Student: An arginine on this target lies against a binder tyrosine and pairs with a binder aspartate. The target is a GlxA family transcriptional regulator from Streptomyces, possibly just one domain, and the design is an 87-residue minibinder.

Target: RDVARELVVFMARPGGQSQFSARLAPRTARHPVVRRVMDAVGADPAAPHSLESLAVAVGVSARHLSRLFRAETGTTTGQYVESVRLEAAQVLLESGDDPVDTVARASGFGSSETMRRVFQHALGIAPTAYRARFRTTTPHGLA

Starting binder: PASRFGRYSPEDAFRLLVLYYSFRRHLLRLYPGISDEEVDALFERAVETGDPERALPPDWREAARRNGIDPEQASRELRAQGRRLAQ

In silico complex, binder last:
Amino acid sequence: RDVARELVVFMARPGGQSQFSARLAPRTARHPVVRRVMDAVGADPAAPHSLESLAVAVGVSARHLSRLFRAETGTTTGQYVESVRLEAAQVLLESGDDPVDTVARASGFGSSETMRRVFQHALGIAPTAYRARFRTTTPHGLA
Amino acid sequence: PASRFGRYSPEDAFRLLVLYYSFRRHLLRLYPGISDEEVDALFERAVETGDPERALPPDWREAARRNGIDPEQASRELRAQGRRLAQ
Repeated sequence: RDVARELVVFMARPGGQSQFSARLAPRTARHPVVRRVMDAVGADPAAPHSLESLAVAVGVSARHLSRLFRAETGTTTGQYVESVRLEAAQVLLESGDDPVDTVARASGFGSSETMRRVFQHALGIAPTAYRARFRTTTPHGLA
Repeated sequence: PASRFGRYSPEDAFRLLVLYYSFRRHLLRLYPGISDEEVDALFERAVETGDPERALPPDWREAARRNGIDPEQASRELRAQGRRLAQ
């Protein structure tokens, strides 16, 4: 919990910001172009969001966006898109009963197979196991 | 590790960045004219309490209905997000 406050201080950028800008760091990438990319990805995680399409949307070359995004965030647009899609899928698996294929399309993975691979790599469990574990309030005991 | 500004890892920092923009998306859908300062204050409250739903303005369900958003689905999504903030 306290990580968010420390993160705000860590990610703050100087230059005309109020002293409360350090408290805004988790919400910023302070560069307006990078913030627009993050907003576009969050608004529709299922859209293609290639480096090229994001660059066109924000009015810069793909090479410039790639360099800028990494400099401001420490990650790539592709890795960011995957992380946003993963978070969206986790929320849908925890919050509802939609079939796994429906969750995969809604969150932007396209197929349950693709989503499963990302879940295994990032979280070490399959989407169905994730849902079973994090939707129940009572863990199954061992016999 | 401490070199990452106190007591959190780069993984935690990146996770919180993703969660911030996910929460910001909810707020922009509910309140299209909301300022960045208001979003930031509400997110800080959500992190402090672990409860993004209770961090929202009291009339958020009405705002959801005005914008064509199912308030019950939004409530479930916010509670799921709260569990990740508590990690």

What surrounds that arginine?

Tutor: It is the target's Arg35, near Met38 and Asp39. Binder helix 1 runs across this patch and the target's Tyr80, Ser83 and Val84, while helix 4 meets the target's Val91 and Glu94. All structures and outcomes here are model predictions, untested by experiment.

Student: What does F14M+Q81L do to the binder?

Tutor: It is expected to help, and becomes the working design. In helix 1, Met14 keeps phenylalanine's contacts with the target's Thr75, Tyr80 and Ser83 and adds Gln79, perhaps through its flexibility. In helix 4, Leu81 gives up a faint contact with the target's Glu87. The binder resettles, its Arg84 gaining a hydrogen bond to the target's Gln90. Neither substitution can be credited alone.

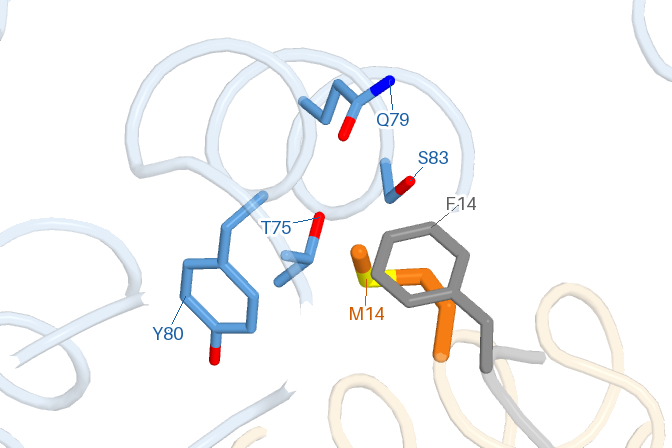
F14M beside the target's Thr75, Gln79, Tyr80 and Ser83, with the old side chain gray, the new one orange and target residues blue. Throughout, dashed lines are the polar contacts of just the one model drawn; a bond that most other predictions lack is treated as absent in the text.

Student: And L17I+S35T?

Tutor: The predicted effect is neutral, so the working design stands. Ile17, branched nearer the backbone than leucine, keeps the target's Arg27 and Met38 but loses Thr73 and Tyr80, apparently at little cost. Binder position 35, in a loop, makes no lasting contact either way.

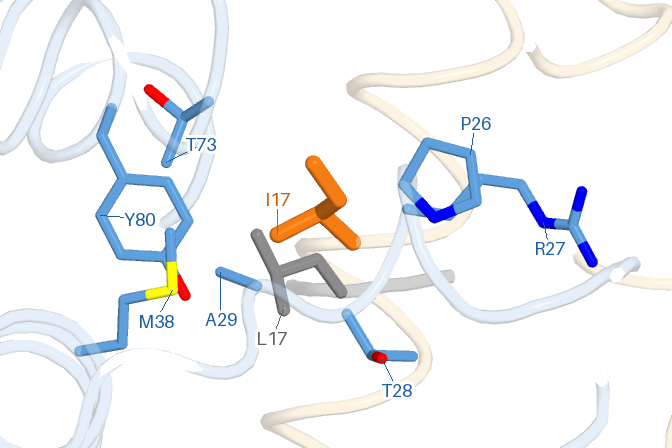
L17I with the target's Arg27, Met38, Thr73 and Tyr80.

Student: How about Y8F+S22W?

Tutor: This variant is predicted to bind more weakly. In helix 1, Ser22 hydrogen-bonds to the target's Glu87, whereas Trp22 lies against Val91 instead. Trading a small polar partner for a bulky ring may be the cost. In the binder's opening loop, Tyr8 only grazes the target's Ala25, and Phe8 finds no stable partner.

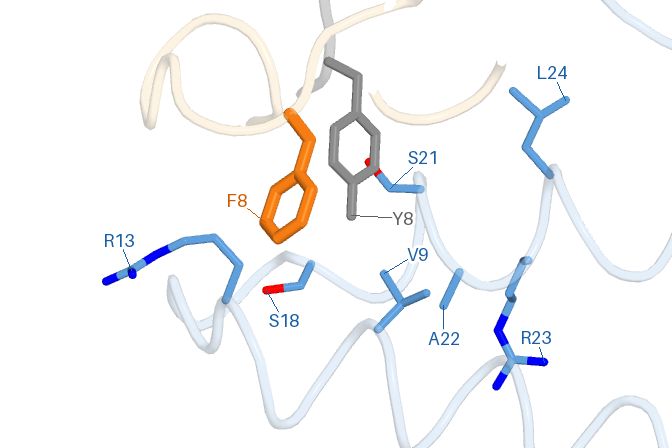
Y8F near the target's Ser21, Ala22, Arg23 and Leu24.

Student: What happens with Y8F+V18P+E48A?

Tutor: It is expected to hurt badly. The binder's Val18 nestles among the target's Tyr80, Ser83, Val84 and Glu87; proline keeps only Tyr80 and Ser83 and may distort helix 1, since the binder's Met14 also loses contacts. Ala48 drops helix 2's salt bridge to the target's Arg23, while Phe8 reaches the target's Leu24.

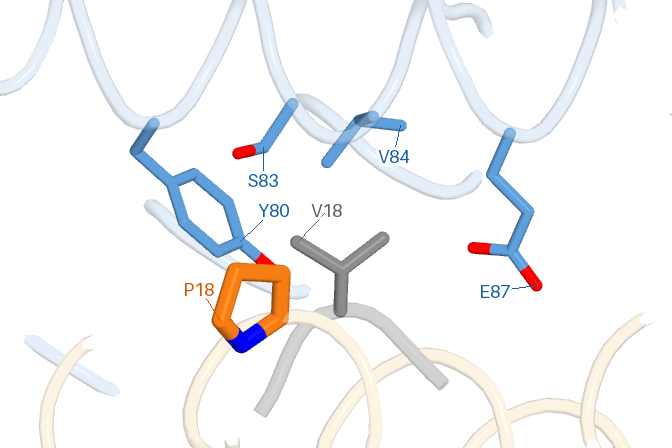
V18P against the target's Tyr80, Ser83, Val84 and Glu87.

Student: What about Y8A+Y21T+R24F?

Tutor: The predicted effect is strongly negative. No reliable placement emerges, so new contacts cannot be described. In the working design, helix 1's Tyr21 rests against the target's Arg35 and Met38, and its Arg24 pairs with the target's Asp39. Phenylalanine cannot form that salt bridge, which is one possible cause.

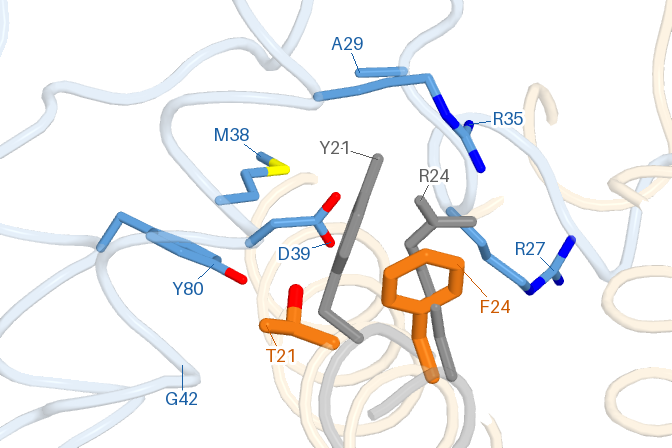
Y21T+R24F laid onto the working design's pose, near the target's Arg35, Met38 and Asp39.

Student: And Y8F+Y21V?

Tutor: No real change is predicted. Val21 keeps the target's Met38 but loses Arg35, and Phe8 meets the target's Ser21. As the binder moves, its Tyr20 picks up the target's Ala25, Pro26 and Ala29, possibly compensating. The ring at binder position 21 seems dispensable.

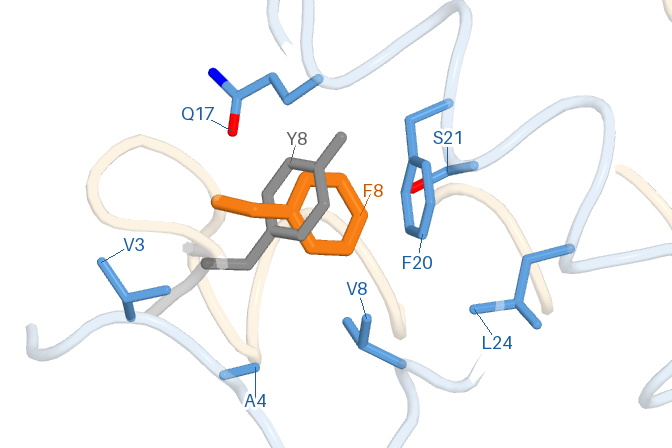
Y8F near the target's Phe20, Ser21 and Leu24.

Student: What does E77F+A80P do in helix 4?

Tutor: Much weaker binding is predicted. Phe77 touches the target's Val91 just as glutamate does, and Pro80 presses on the target's Glu94, which alanine only brushes. Those contacts don't explain the drop, but proline lacks the backbone hydrogen that helical bonding needs and may bend the helix.

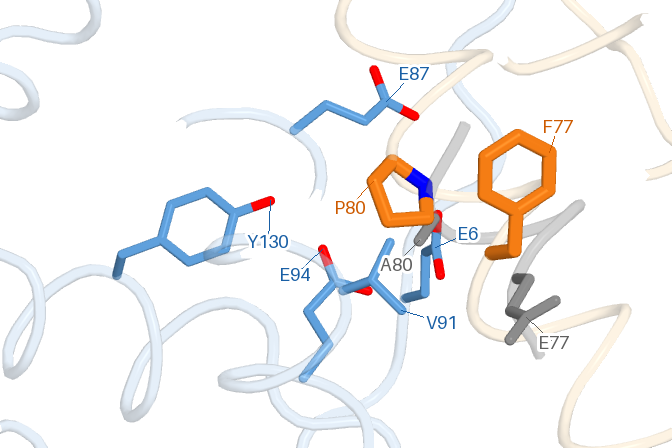
A80P+E77F with the target's Glu87, Val91 and Glu94.

Student: How does R24V+A80Q fare?

Tutor: It is expected to hurt severely, with no dependable binding position. Gln80 adds bulk near the target's Val91 and Glu94, and Val24 cannot pair with the target's Asp39. Both variants that replace the binder's Arg24 end this way, suggesting its salt bridge matters despite the like charge of the target's Arg35 nearby. Neither isolates it, though.

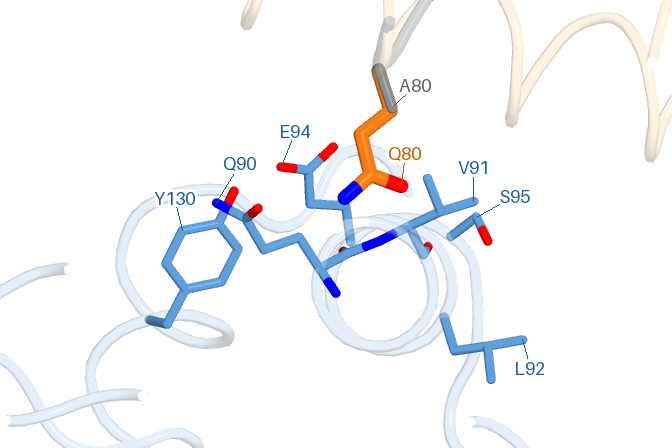
A80Q laid onto the working design's pose, near the target's Val91, Glu94 and Ser95.

Student: And E37Q+E77D+R84K?

Tutor: Predicted binding is about the same. Lys84 swaps arginine's hydrogen bond to the target's Gln90 for salt bridges with Glu87 and Glu94, so either cation seems to suit this acidic patch. The shorter Asp77 hardly reaches the target's Val91, and Gln37, in helix 2, loses only a marginal contact.

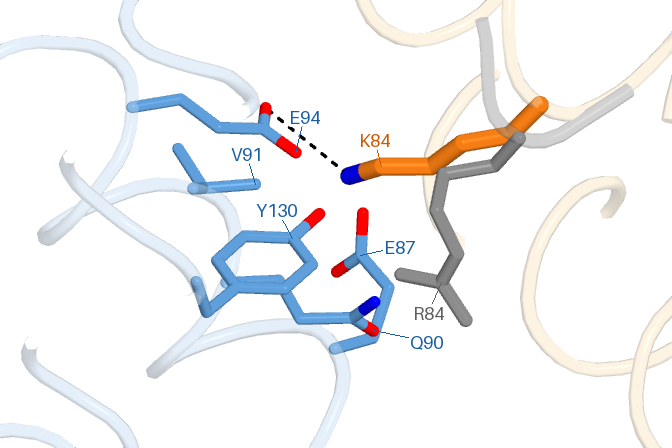
R84K among the target's Glu87, Gln90 and Glu94.

Student: What comes of L17A+L19M+E44M?

Tutor: The predicted effect is negative. Ala17 retains only the target's Met38, losing Arg27, Thr73 and Tyr80, which probably leaves that spot underfilled. Met19 leans more fully on the target's Glu87. In helix 2, Met44 exchanges a hydrogen bond to the target's Ser21 and contact with Leu24 for Val8 and Ala12.

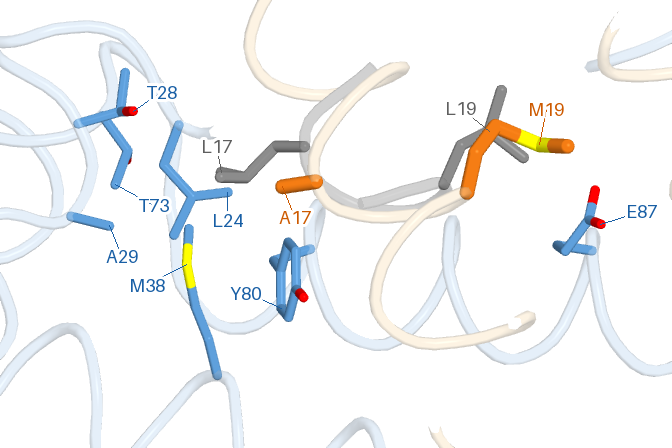
L17A+L19M with the target's Met38, Thr73, Tyr80 and Glu87.

Student: What about F43R+R76K?

Tutor: That pair is expected to hurt. Lys76 touches the target's Ser95 as arginine does, and binder position 43 stays off the target, so these contacts offer no explanation. Phe43 might support the binder's own fold, where a charge would fit poorly.

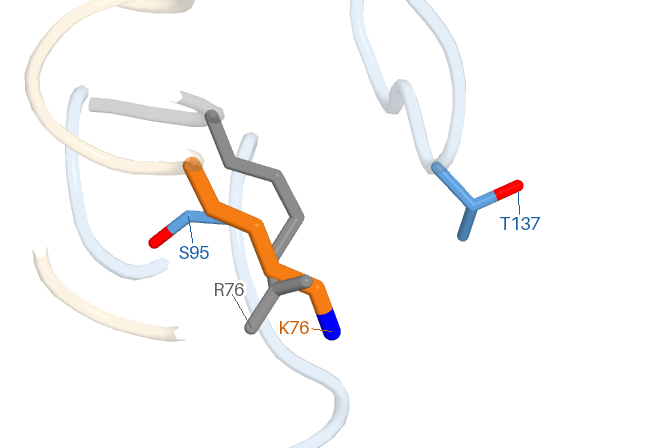
R76K near the target's Ser95 and Thr137.

Student: And R4M+Y8R+E48K?

Tutor: It is expected to make little difference. The binder's loop residues Met4 and Arg8 form no lasting contacts, and Lys48 loses the salt bridge to the target's Arg23. That bridge looks expendable, which points more toward the proline in Y8F+V18P+E48A.

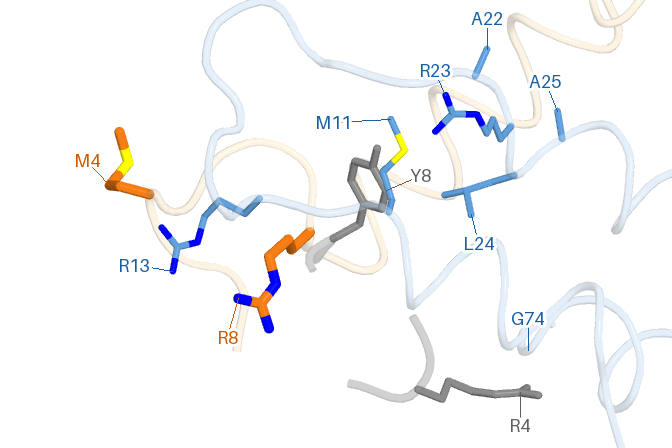
Y8R+R4M near the target's Arg23, Leu24 and Ala25.

Student: How does S22F+E77D+R83A do?

Tutor: It is predicted to bind far more weakly. Phe22 lies against the target's Val84 and Glu87 without serine's hydrogen bond. Ala83 loses arginine's salt bridge to the target's Glu94 and contact with Thr136, and Asp77 leaves the target's Val91. Since E77D also appears in a neutral variant, the lost polar bonds are likelier causes.

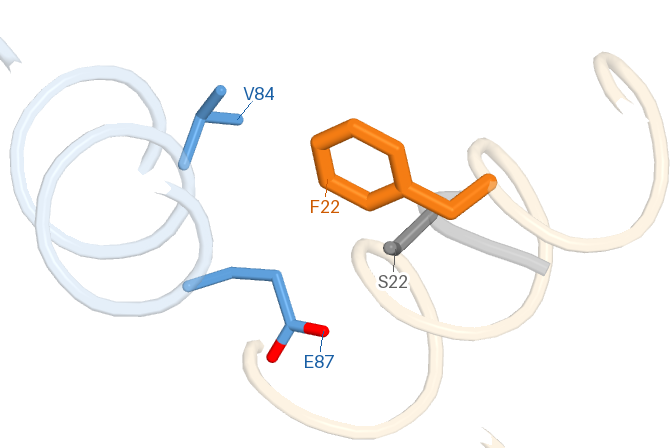
S22F beside the target's Val84 and Glu87.

Student: What about L16G+V18Y+E44M?

Tutor: The predicted effect is negative. Tyr18 keeps the target's Val84 and Glu87 but loses Tyr80 and Ser83, perhaps being too large for valine's place. Gly16 gives up leucine's contact with the target's Arg27 and may loosen helix 1. Met44 meets the target's Arg23 instead of Ser21 and Leu24.

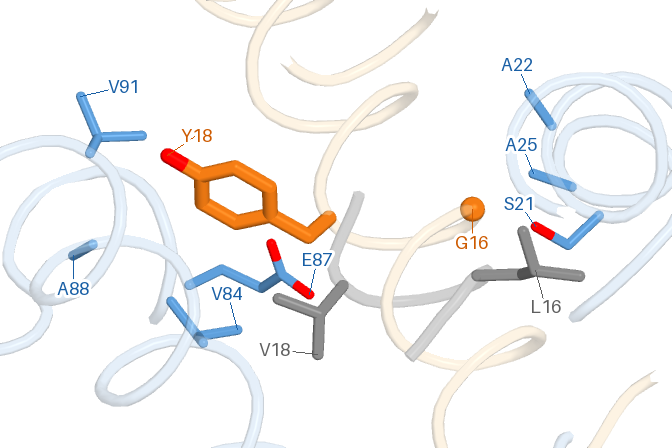
V18Y+L16G with the target's Ser21, Ala25, Val84 and Glu87.

Student: And E44R+E77Q?

Tutor: The prediction is essentially unchanged. Arg44 loses the hydrogen bond to the target's Ser21 and merely skims Ala22 and Ala25, while Gln77 keeps the target's Val91. Neither binder position appears to need a negative charge.

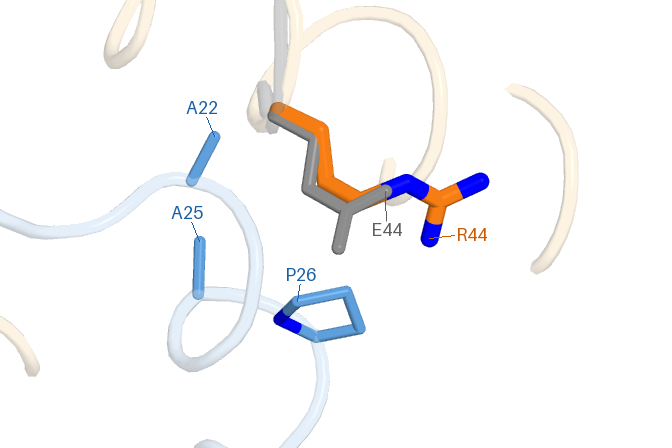
E44R near the target's Ala22, Ala25 and Pro26, with the old binder laid onto the new pose.

Student: What does Y21Q+A80N do?

Tutor: It is expected neither to help nor to hurt. Gln21 loses the target's Arg35, keeps Met38 and hydrogen-bonds to Asp39, while Asn80 hydrogen-bonds to the target's Glu94. Losses elsewhere, including the binder's Arg84 bond to the target's Gln90, may offset these gains.

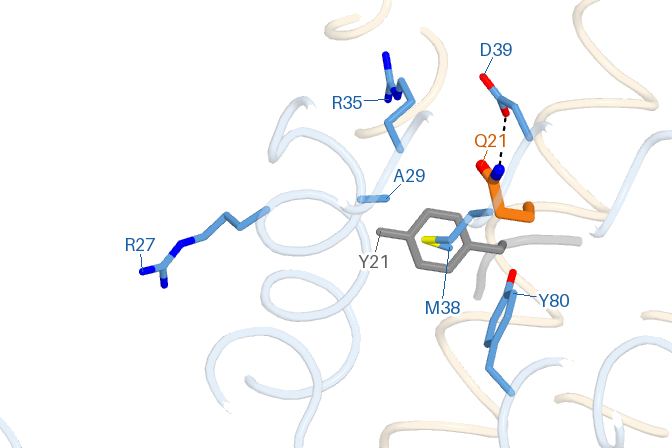
Y21Q with the target's Arg35, Met38 and Asp39.

Student: How about L16K+L17P?

Tutor: Weaker binding is predicted. Lys16 moves from the target's Arg27 to Leu24, and Pro17 trades all of leucine's contacts for the target's Thr28. The binder's Tyr21 and Asp36 also lose the target's Arg35, consistent with proline disturbing helix 1.

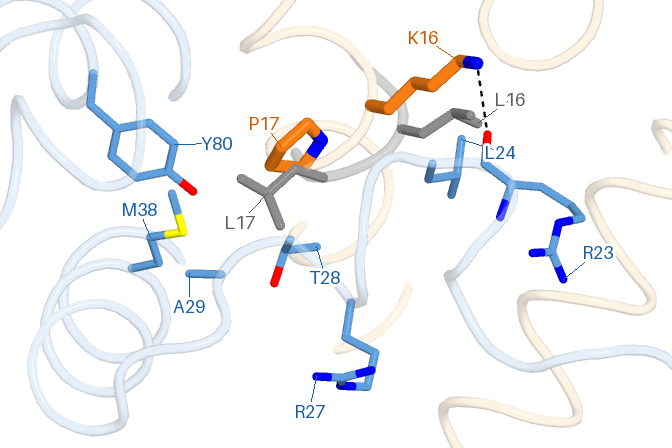
L17P+L16K near the target's Leu24, Arg27, Thr28 and Met38.

Student: And Y8I+L17Q+R84H?

Tutor: This variant is predicted to bind more tightly and becomes the working design. Gln17 keeps the target's Met38, touches Thr28 and Ala29, and hydrogen-bonds to the backbone of Arg27 and Ala29, which leucine's side chain cannot do. His84 exchanges the target's Gln90 for hydrogen bonds to Glu87 and Glu94. Ile8 rests against the target's Arg27, and the repositioned binder's Asp40 pairs with the target's Arg30. The new polar bonds plausibly contribute, but no substitution is isolated.

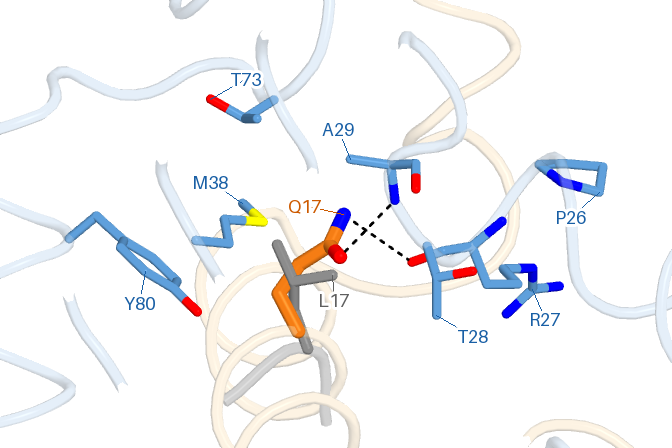
L17Q with the target's Arg27, Thr28, Ala29 and Met38.

Student: Which design comes out best overall?

Tutor: That one, carrying F14M+Q81L and Y8I+L17Q+R84H. It is predicted to bind far more tightly than the start, with a confidently modelled interface.

Final binder: PASRFGRISPEDAMRLQVLYYSFRRHLLRLYPGISDEEVDALFERAVETGDPERALPPDWREAARRNGIDPEQASRELRALGRHLAQ

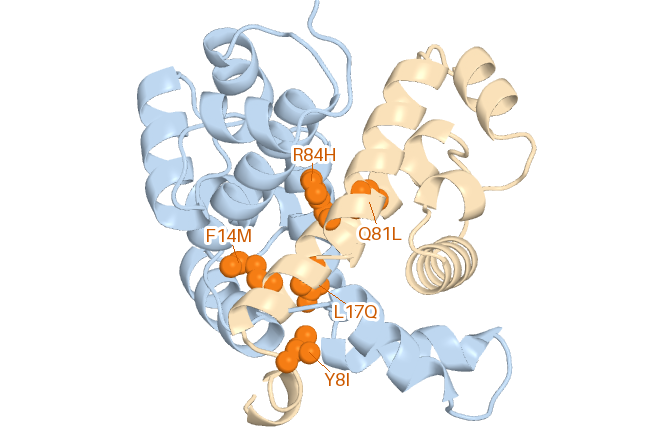
The final complex, with the target pale blue, the binder pale orange and side chains that differ from the start as orange spheres.

Student: So what does this target want from a binder?

Tutor: The predictions favor an intact helix 1, with methionine at binder position 14 and compact valine at 18 against the target's Tyr80 and Ser83. Position 17 needs a side chain of some size: leucine or isoleucine serves, and the best design has glutamine bonding to the target's loop backbone. Position 21 tolerates tyrosine, valine or glutamine against the target's Met38.

Around that core they favor complementary polar groups: the binder's Arg24 for the target's Asp39, its Asp36 and Asp40 for the target's Arg35 and Arg30, and its Arg83 plus a hydrogen-bond donor at 84 for the acidic patch of the target's Glu87 and Glu94. Binder positions 8 and 48 look permissive.

The predictions argue against proline in helices 1 and 4, aromatic rings at binder positions 18 and 22, and removing the positive charge at 24 or 83. Because every variant combines substitutions, each of these preferences remains an inference.